The target is a muconolactone isomerase domain-containing protein from Gammaproteobacteria, whose sequence shown here may be one domain of it: MLYLLDVQIDYNAIGDRMDELMPAEWEQTEAMIRSGKLLGLWRKANAKGVVAVWDMADHVALNEQIRKMPLYPYMSQVEVVPLVPHPRYPEFAQAAAGLRERISEEE

The starting binder is a nanobody, numbered sequentially along the chain rather than by an antibody scheme: EVQLVESGGGLVQAGGSLRLSCAASGSISDVFLEGWYRQAPGKQRVVVASILDLVLTLYSNSVKGRFTISRDNAKNTVYLQMNSLKPEDTAVYYCWLMMESPEKYWGQGTQVTVSS

Here is the predicted structure of the unmutated complex.
Amino acid sequence: MLYLLDVQIDYNAIGDRMDELMPAEWEQTEAMIRSGKLLGLWRKANAKGVVAVWDMADHVALNEQIRKMPLYPYMSQVEVVPLVPHPRYPEFAQAAAGLRERISEEE
Amino acid sequence: EVQLVESGGGLVQAGGSLRLSCAASGSISDVFLEGWYRQAPGKQRVVVASILDLVLTLYSNSVKGRFTISRDNAKNTVYLQMNSLKPEDTAVYYCWLMMESPEKYWGQGTQVTVSS
Repeated sequence: MLYLLDVQIDYNAIGDRMDELMPAEWEQTEAMIRSGKLLGLWRKANAKGVVAVWDMADHVALNEQIRKMPLYPYMSQVEVVPLVPHPRYPEFAQAAAGLRERISEEE
Repeated sequence: EVQLVESGGGLVQAGGSLRLSCAASGSISDVFLEGWYRQAPGKQRVVVASILDLVLTLYSNSVKGRFTISRDNAKNTVYLQMNSLKPEDTAVYYCWLMMESPEKYWGQGTQVTVSS
């Protein structure tokens, strides 16, 4: 199931833990890339968070993965929009699946 | 390799001002976080001010409204303007840089002493 996540991060509250937590966050992000669960990731232009597209089994798996992220305690807002493929342009959904398969094979 | 060189430390009376500079040189790419830490005698090194992703300025509560971090992109130099200095601001101030490849670099430190 596809989810758009709009995440706001309170980096100021991280404070002295930035040099510990950011590498740990990036390690979890890379694990999600390798498992095909992360389809897109953008840093917001104001640097106050990220936007991501996740492919998760269900809402429980989604919630568990959010809570597993090292930065979870500092996510001041998490908006989740469940997505379906656009019915007129199903080829975009097939292209996204093909991209995910190519990333997994490169590992 | 990245090298960080601080300057601008010294002795100043309470209520005074100092401006610290940190010149970065070497193979600098994709800076995630840059800024200043300080270490008072017998204390742990703590964050003072940072610039995240060249855009977002971050401040510890103890320096908000008194200190201003800024960057000169052409010189690869980060500044810390310190106003209304207090004796409790006495510390060694370290310039710090983290790249997106999580490589971390520290300056040598510059002493700031605020007399009462």

Every structure and every binding effect described here was computed from predicted models; none was measured at the bench.

## Design 1: Leu56 to Trp, Glu100 to Leu, Lys104 to Arg

The first design carried three mutations. Leu56, in CDR2 of the binder, had rested against Ala47 and Lys48 in a target loop. Glu100, in CDR3, had formed a salt bridge with the target's Arg43, and Lys104, also in CDR3, had used its side chain to hydrogen-bond to the backbone of the target's Asp19.

The combination was predicted to be strongly deleterious, so the starting sequence remained the working design. The model found no trustworthy placement for this variant, which leaves no new contacts to read. One likely contributor is Leu100, which has no charge to offer Arg43, but the three mutations were not separated.

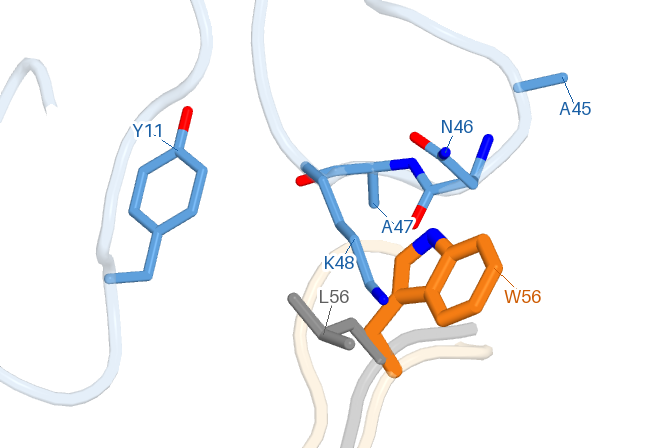
Leu56 to Trp laid onto the earlier design's pose, with the old side chain gray, the new one orange and the target's Tyr11, Ala45, Asn46, Ala47 and Lys48 blue. The close-ups each come from a single predicted structure, whose polar contacts are dashed; only those that persist from model to model count as bonds in the text.

## Design 2: Val55 to Leu, Leu58 to Phe

Both mutations fell in CDR2 and both enlarged a greasy side chain. Val55 had packed against the target's Asn46, while Leu58 had covered Tyr11 and Asn12 on a target helix.

The calculation disfavored the pair by a wide margin, and the working design did not change. No reliable complex came out of the modelling, so what Leu55 and Phe58 would touch is unknown. The added bulk may have been hard to accommodate, though the pair cannot show at which position.

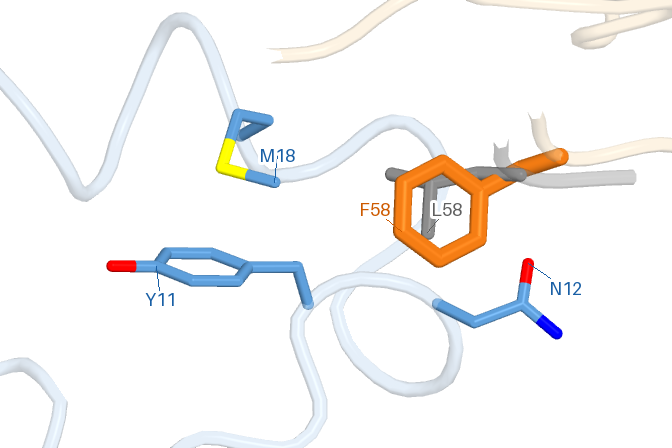
Leu58 to Phe, with the target's Tyr11, Asn12 and Met18.

## Design 3: Val55 to Ala, Tyr59 to Leu

Here Val55 was trimmed instead of enlarged, again losing or keeping its contact with the target's Asn46 as the outcome would show. Tyr59, nearby in CDR2, had made a hydrogen bond to Asn12 of the target through its backbone, not through its ring.

This design too was predicted to be far worse than the working design, which was kept. The binder could not be placed on the target with any confidence. Alanine offers less surface for packing than valine, which may have mattered. The contact at position 59 explains little, since a leucine also has a backbone that could make such a bond.

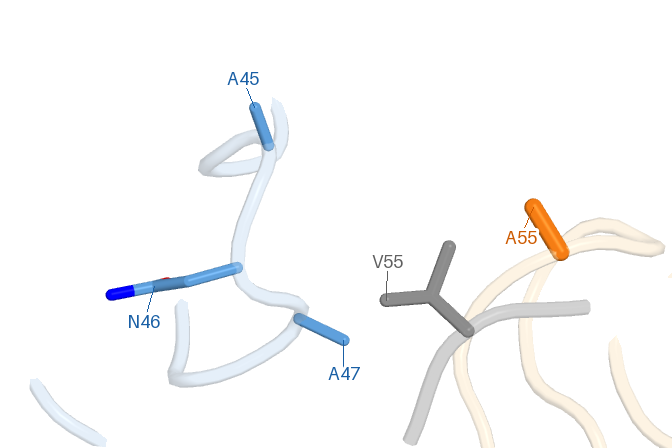
Val55 to Ala, with the target's Ala45, Asn46 and Ala47.

## Design 4: Phe32 to Tyr, Glu100 to Gln

Phe32, in CDR1, had spread over three target residues: Met22 and Trp26 on a helix, and Arg43 on a strand. Tyrosine keeps the aromatic ring and adds a hydroxyl. Glu100 had held its salt bridge with the same Arg43, and glutamine is close to it in size but carries no charge.

The result was a large predicted loss, and the working design stood. No dependable pose was returned for the variant. Losing the negative charge opposite Arg43 is a plausible cause, in line with the poor showing of Leu100 earlier, but the hydroxyl at position 32 cannot be excluded.

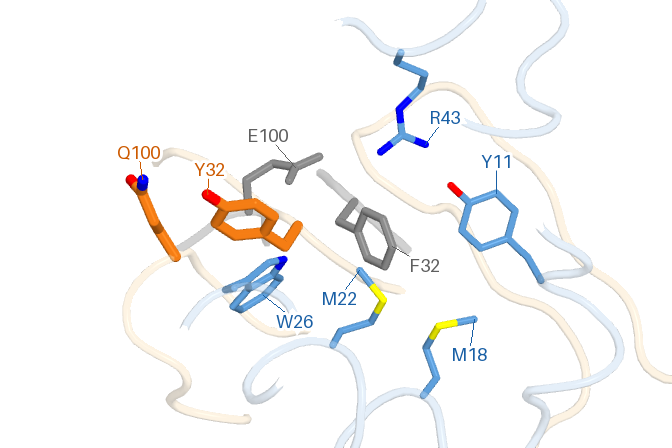
Phe32 to Tyr and Glu100 to Gln, with the target's Tyr11, Met18, Met22, Trp26 and Arg43.

## Design 5: Leu33 to Val

This single mutation shortened a greasy side chain in CDR1. Leu33 had packed on Met18, a helical residue of the target.

The change was predicted to be beneficial, and Val33 was carried forward into the working design. Val33 itself made only slight contact with Met18, but Trp96 in the binder's CDR3 now packed there, in addition to its earlier contact with Asp19. The smaller valine probably left room for the large tryptophan ring to cover Met18.

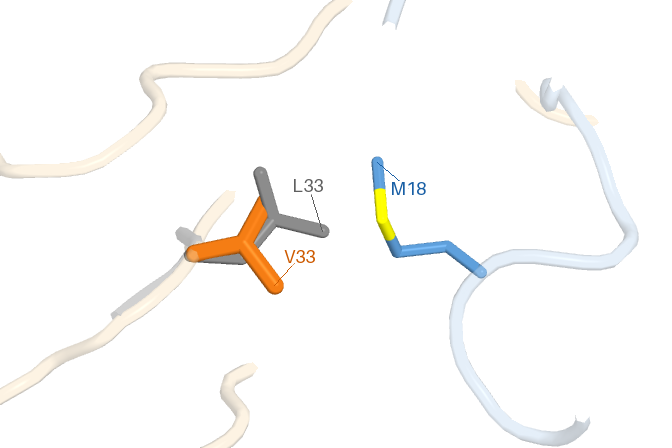
Leu33 to Val, with the target's Met18.

## Design 6: Trp96 to His

Trp96, in CDR3, now lay against both Met18 and Asp19 of the target. Histidine replaced it with a smaller, more polar ring.

Taken alone, the mutation was predicted to be deleterious, so Trp96 stayed in the working design. His96 formed a hydrogen bond to Asp19 but no longer packed on Met18. Elsewhere in the binder, Val46 gained packing on Asp16 and Val55 on Asn46. The new polar contact apparently did not make up for the greasy surface given up at Met18.

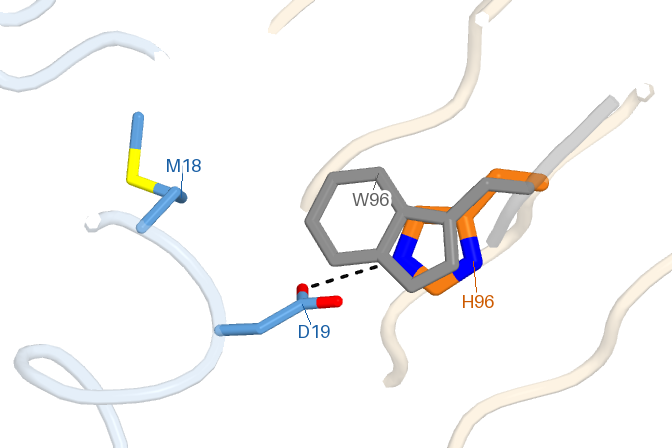
Trp96 to His, with the target's Met18 and Asp19.

## Design 7: Thr57 to Pro, Trp96 to His, Pro102 to Gly

The same histidine was modelled again, this time with two companions. Thr57, in CDR2, had no steady contact with the target. Trp96 had packed on Met18 and Asp19, and Pro102, in CDR3, on Pro23 and Trp26.

Together the three mutations were favored by the calculation, and all of them entered the working design. His96 both hydrogen-bonded to and packed on Asp19, while Gly102 only grazed Trp26 and Pro57 touched nothing steadily. Met98 in CDR3 left Asp19 and settled on Met18 and Met22, and Val46 packed on Asp16. Met98 may have supplied the cover over Met18 that was missing when histidine was introduced alone. Whether Pro57, Gly102 or both made the difference was not resolved.

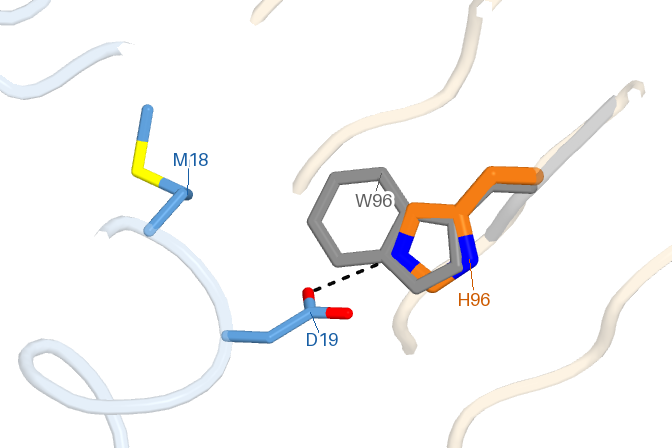
Trp96 to His, with the target's Met18 and Asp19.

## Design 8: Asp53 to Tyr, Leu58 to Ile

Asp53, in CDR2, had packed on the target's Arg43 and formed a salt bridge with it, alongside the one from Glu100. Leu58 had still covered Tyr11 and Asn12, and isoleucine changes its shape while keeping its greasy character.

The pair was predicted to be strongly deleterious and was not carried forward. This was despite a busy set of contacts: Tyr53 hydrogen-bonded to the target's Tyr11 and Arg43 and packed on Arg43 and Ala47, and Ile58 kept both of its neighbors. Phe32, however, lost its packing on Arg43. The bulky tyrosine may have crowded it out, though the loss looks larger than the contacts alone would suggest.

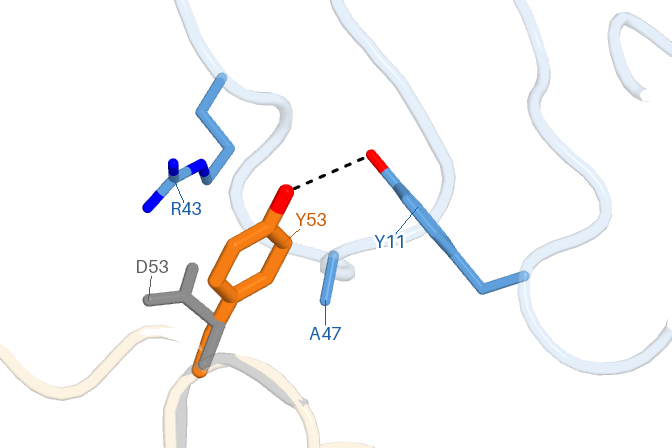
Asp53 to Tyr, with the target's Tyr11, Arg43 and Ala47.

## Design 9: Val55 to Pro

Position 55 came up again, now by itself. In the working design Val55 made only light contact with the target loop at Ala45, Asn46 and Ala47.

Even so, proline was predicted to be far worse, and Val55 was retained. The modelled complex was too uncertain to interpret. Such light contacts do not account for so large a drop. Proline restricts the backbone, so it may have disturbed the shape of CDR2.

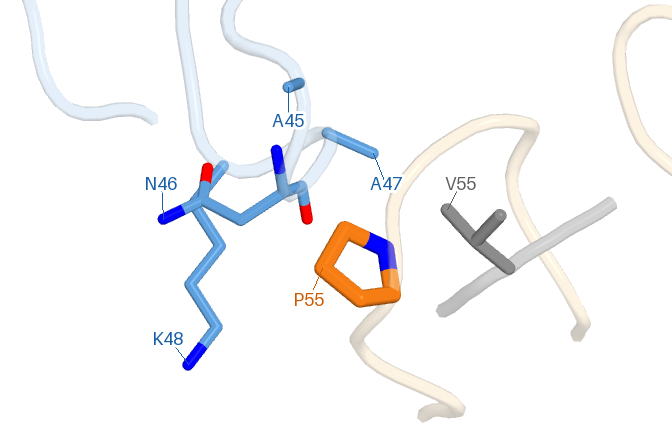
Val55 to Pro laid onto the earlier design's pose, with the target's Ala45, Asn46, Ala47 and Lys48.

## Design 10: Asp53 to Pro, Met99 to Arg, Lys104 to Asn

Three positions changed at once. Asp53 had its salt bridge with Arg43, Met99 in CDR3 lightly touched Trp26, and Lys104 both packed on Asp19 and hydrogen-bonded to its backbone through the lysine side chain.

The calculation strongly disfavored this design, leaving the working design in place. Once more there was no credible arrangement from which to read contacts. Asparagine is much shorter than lysine and may not have reached Asp19, but any of the three mutations could have been responsible.

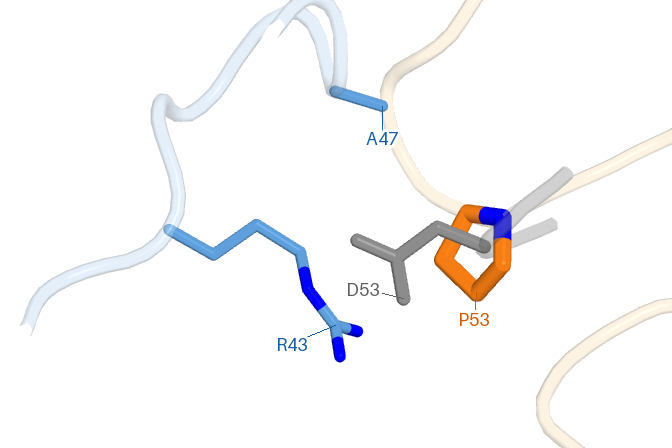
Asp53 to Pro laid onto the earlier design's pose, with the target's Arg43 and Ala47.

## Design 11: Leu54 to Gly, Tyr59 to Phe

Both mutations were in CDR2. Leu54 had no steady contact with the target, and Tyr59 contributed its backbone hydrogen bond to Asn12. Phenylalanine keeps the ring of tyrosine and drops the hydroxyl.

The pair was predicted to be beneficial, and Gly54 and Phe59 joined the working design. Phe59 made the same backbone hydrogen bond to Asn12, and Gly54 remained without steady contact. The contacts therefore do not explain the gain, nor do they show which mutation supplied it. They do suggest that the tyrosine hydroxyl was dispensable.

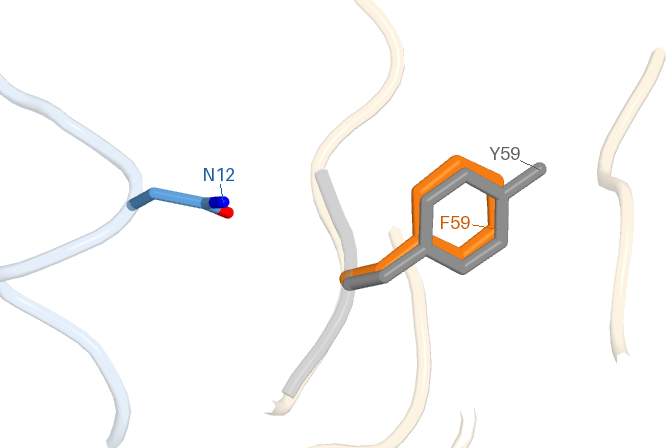
Tyr59 to Phe, with the target's Asn12.

## Design 12: Phe32 to Leu, Leu52 to Pro, Met98 to Arg

These mutations struck three greasy residues. Phe32 covered Met22, Trp26 and Arg43; Leu52, in CDR2, packed on Tyr11; and Met98 lay among Met18, Met22, Pro23 and Trp26 of the target.

A large predicted loss followed, and none of the three was kept. The model could not commit to a binding arrangement. Arg98 would bring a positive charge into largely greasy surroundings, a likely problem, although the other two mutations may have contributed as much.

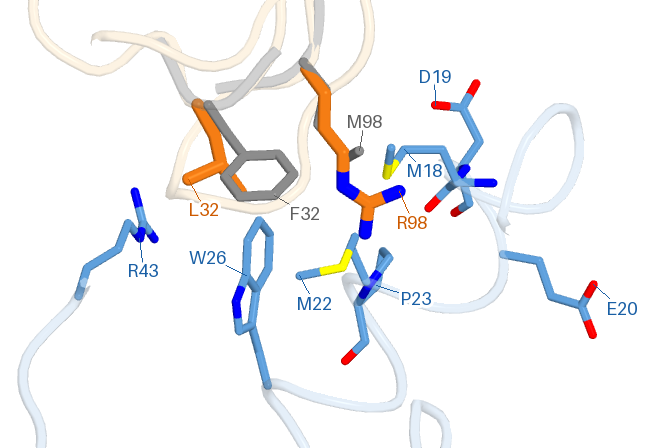
Phe32 to Leu and Met98 to Arg laid onto the earlier design's pose, with the target's Met18, Asp19, Glu20, Met22, Pro23, Trp26 and Arg43.

## Design 13: Lys104 to Tyr

Lys104 was now changed alone. Its side chain had hydrogen-bonded to the backbone of the target's Asp19 and packed against the same residue.

Tyrosine was predicted to be far worse here, so the lysine stayed. Tyr104 still packed on Asp19, but the hydrogen bond was gone. The effects spread: framework residue Val46 lost its packing on Asp16, Val47 lost its backbone hydrogen bond to Asp16, and Leu52 picked up contact with Ala47. Packing alone evidently could not replace what the lysine side chain provided in the model.

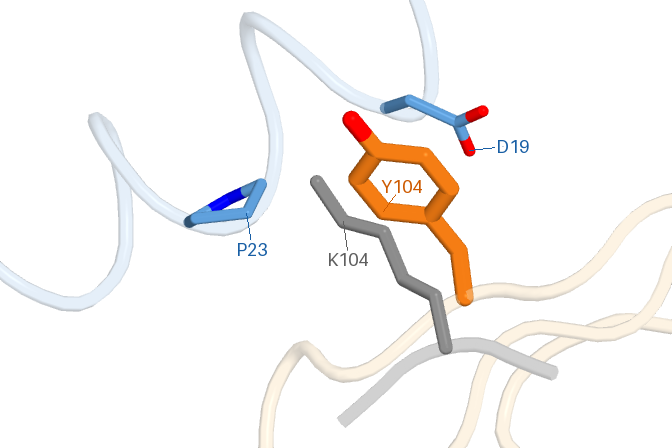
Lys104 to Tyr, with the target's Asp19 and Pro23.

## Design 14: Val55 to Thr, His96 to Leu, Met99 to Glu

Val55 and Met99 both made only passing contact, the first with Ala45, Asn46 and Ala47, the second with Trp26. His96 was more engaged, packing on Asp19 and hydrogen-bonding to it.

The trio was predicted to be strongly deleterious, and the working design was unchanged. Thr55 and Glu99 kept the same passing contacts, while Leu96 hardly met Asp19. Met98 lost its packing on Met18 and Met22, and Lys104 lost its hydrogen bond to the Asp19 backbone. Leucine's side chain cannot hydrogen-bond to Asp19, which may have loosened this part of CDR3, but the mutations were not tested apart.

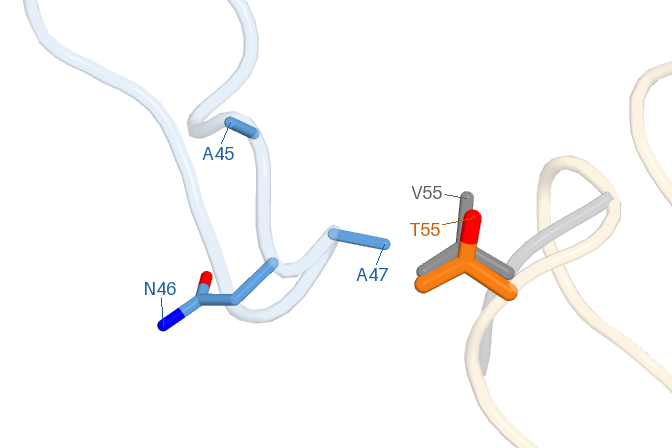
Val55 to Thr, with the target's Ala45, Asn46 and Ala47.

## Design 15: Asp53 to Gly, Met99 to Asn

Glycine removed the whole side chain of Asp53, and with it the means to pair with Arg43. Met99 had only brushed Trp26.

The calculation rated this design as neutral, about level with the working design, which was kept. Gly53 had no steady contact, Asn99 still brushed Trp26, and Leu52 gained packing on Met18. Glu100 kept its salt bridge with Arg43, which may be why the loss of Asp53 cost so little.

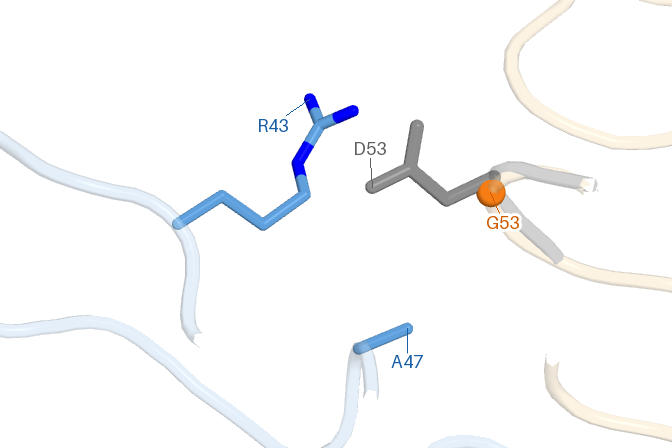
Asp53 to Gly, with the target's Arg43 and Ala47.

## Design 16: Leu52 to Lys, Asp53 to Gly, Leu58 to Thr

Gly53 returned with two further mutations in CDR2. Leu52 had packed on Tyr11, and Leu58 on Tyr11 and Asn12, so two greasy contacts with the same target helix became more polar. Asp53 had paired with Arg43.

This combination was predicted to be far worse, and the working design carried on as before. No pose could be relied upon. Since Gly53 had just proved neutral beside Asn99, suspicion falls on Lys52 and Thr58, which are poorer matches for greasy packing, without settling which did the harm.

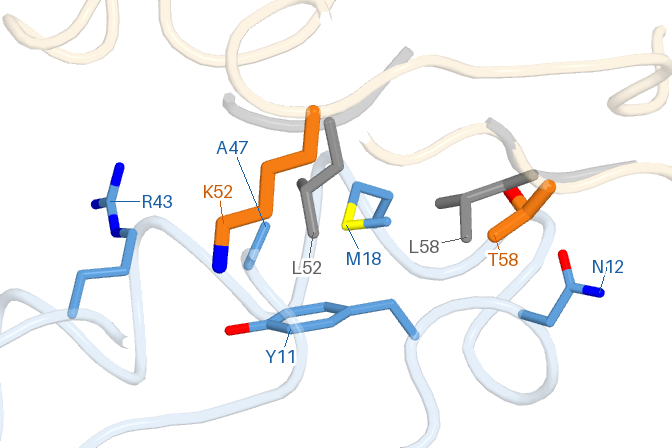
Leu58 to Thr and Leu52 to Lys laid onto the earlier design's pose, with the target's Tyr11, Asn12, Met18, Arg43 and Ala47.

## Design 17: Asp30 to Gly, Asp53 to Gly

Two aspartates were replaced by glycine. Asp30, in CDR1, had no steady contact with the target; Asp53 had its packing and salt bridge with Arg43.

The predicted effect was again neutral, and the working design kept both aspartates. Gly30 stayed clear of the target and Gly53 just reached Arg43. As before, Glu100 still paired with Arg43 and may have been enough to satisfy its charge.

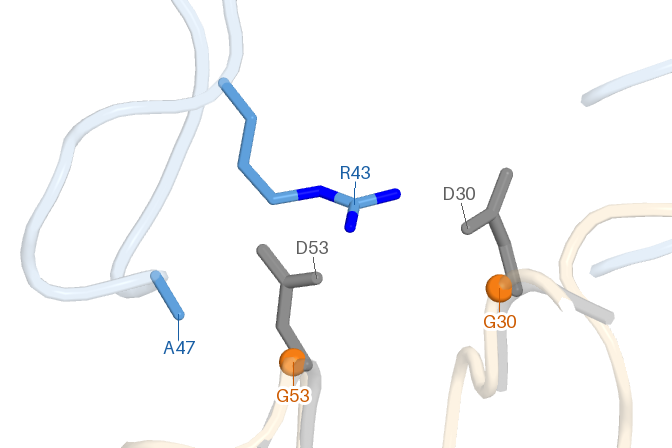
Asp53 to Gly and Asp30 to Gly, with the target's Arg43 and Ala47.

## Design 18: Leu52 to Arg

Leu52 was changed by itself, from a greasy side chain packed on the target's Tyr11 to a long, positively charged one.

Arginine was predicted to be strongly deleterious, and Leu52 was kept. The modelling gave no firm position for the binder. A charged side chain probably suits this greasy contact poorly, which also fits the failure of the combination containing Lys52.

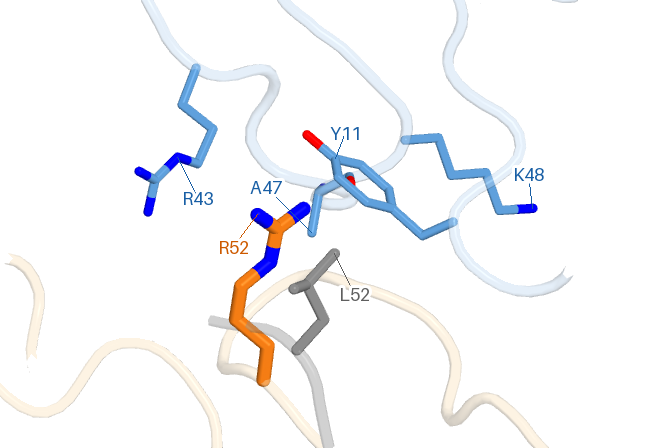
Leu52 to Arg laid onto the earlier design's pose, with the target's Tyr11, Arg43, Ala47 and Lys48.

## The best design

The best design overall was the working design as it stood after Gly54 and Phe59 were added. It differs from the start by Leu33 to Val, Leu54 to Gly, Thr57 to Pro, Tyr59 to Phe, Trp96 to His and Pro102 to Gly, and it was predicted to bind far better than the starting sequence: EVQLVESGGGLVQAGGSLRLSCAASGSISDVFVEGWYRQAPGKQRVVVASILDGVLPLFSNSVKGRFTISRDNAKNTVYLQMNSLKPEDTAVYYCHLMMESGEKYWGQGTQVTVSS

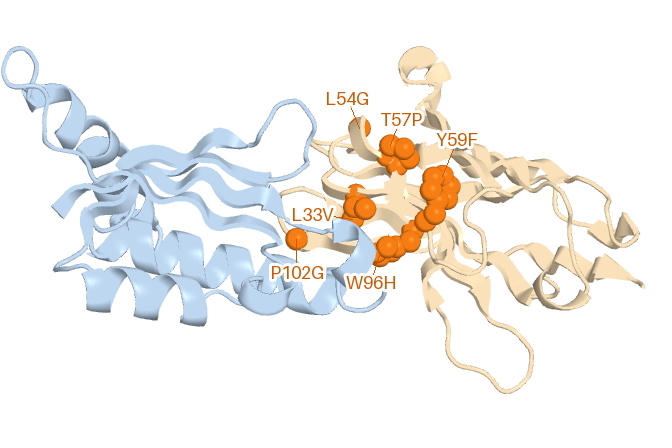
The whole final complex, with the target pale blue, the binder pale orange and the side chains that differ from the start shown as orange spheres.

## What this target wants from a binder

The predictions favor a greasy center with a few well-placed polar contacts around it. Phe32 and Met98 cover the target's helical patch of Met18, Met22, Pro23 and Trp26, and their replacements did poorly, though only in combinations. Leu52 should stay greasy against Tyr11: arginine alone was strongly disfavored. Leu58 also appears best left as leucine, with the caveat that Phe, Ile and Thr were all tried alongside other mutations.

For Arg43, a negative charge at position 100 seems the one to keep, since both neutral replacements belonged to failed designs. Asp53 is more expendable. Glycine there was neutral in two designs, whereas tyrosine and proline appeared only in poor ones.

At Asp19, the predictions favor Lys104, whose side chain reaches the target's backbone; tyrosine alone was much worse. Histidine at 96 suits Asp19 too, but only in company: it was unfavorable alone and favorable with Pro57 and Gly102.

Two positions depend on more than their contacts. Val55 touches the target lightly, yet proline alone was strongly disfavored, and Leu, Ala and Thr all sat in failed combinations. At position 33, the smaller valine was better than leucine, a reminder that trimming one side chain can let a neighbor pack. What to avoid, then, is charge in the greasy contacts, loss of the Glu100 and Lys104 interactions, and proline at position 55.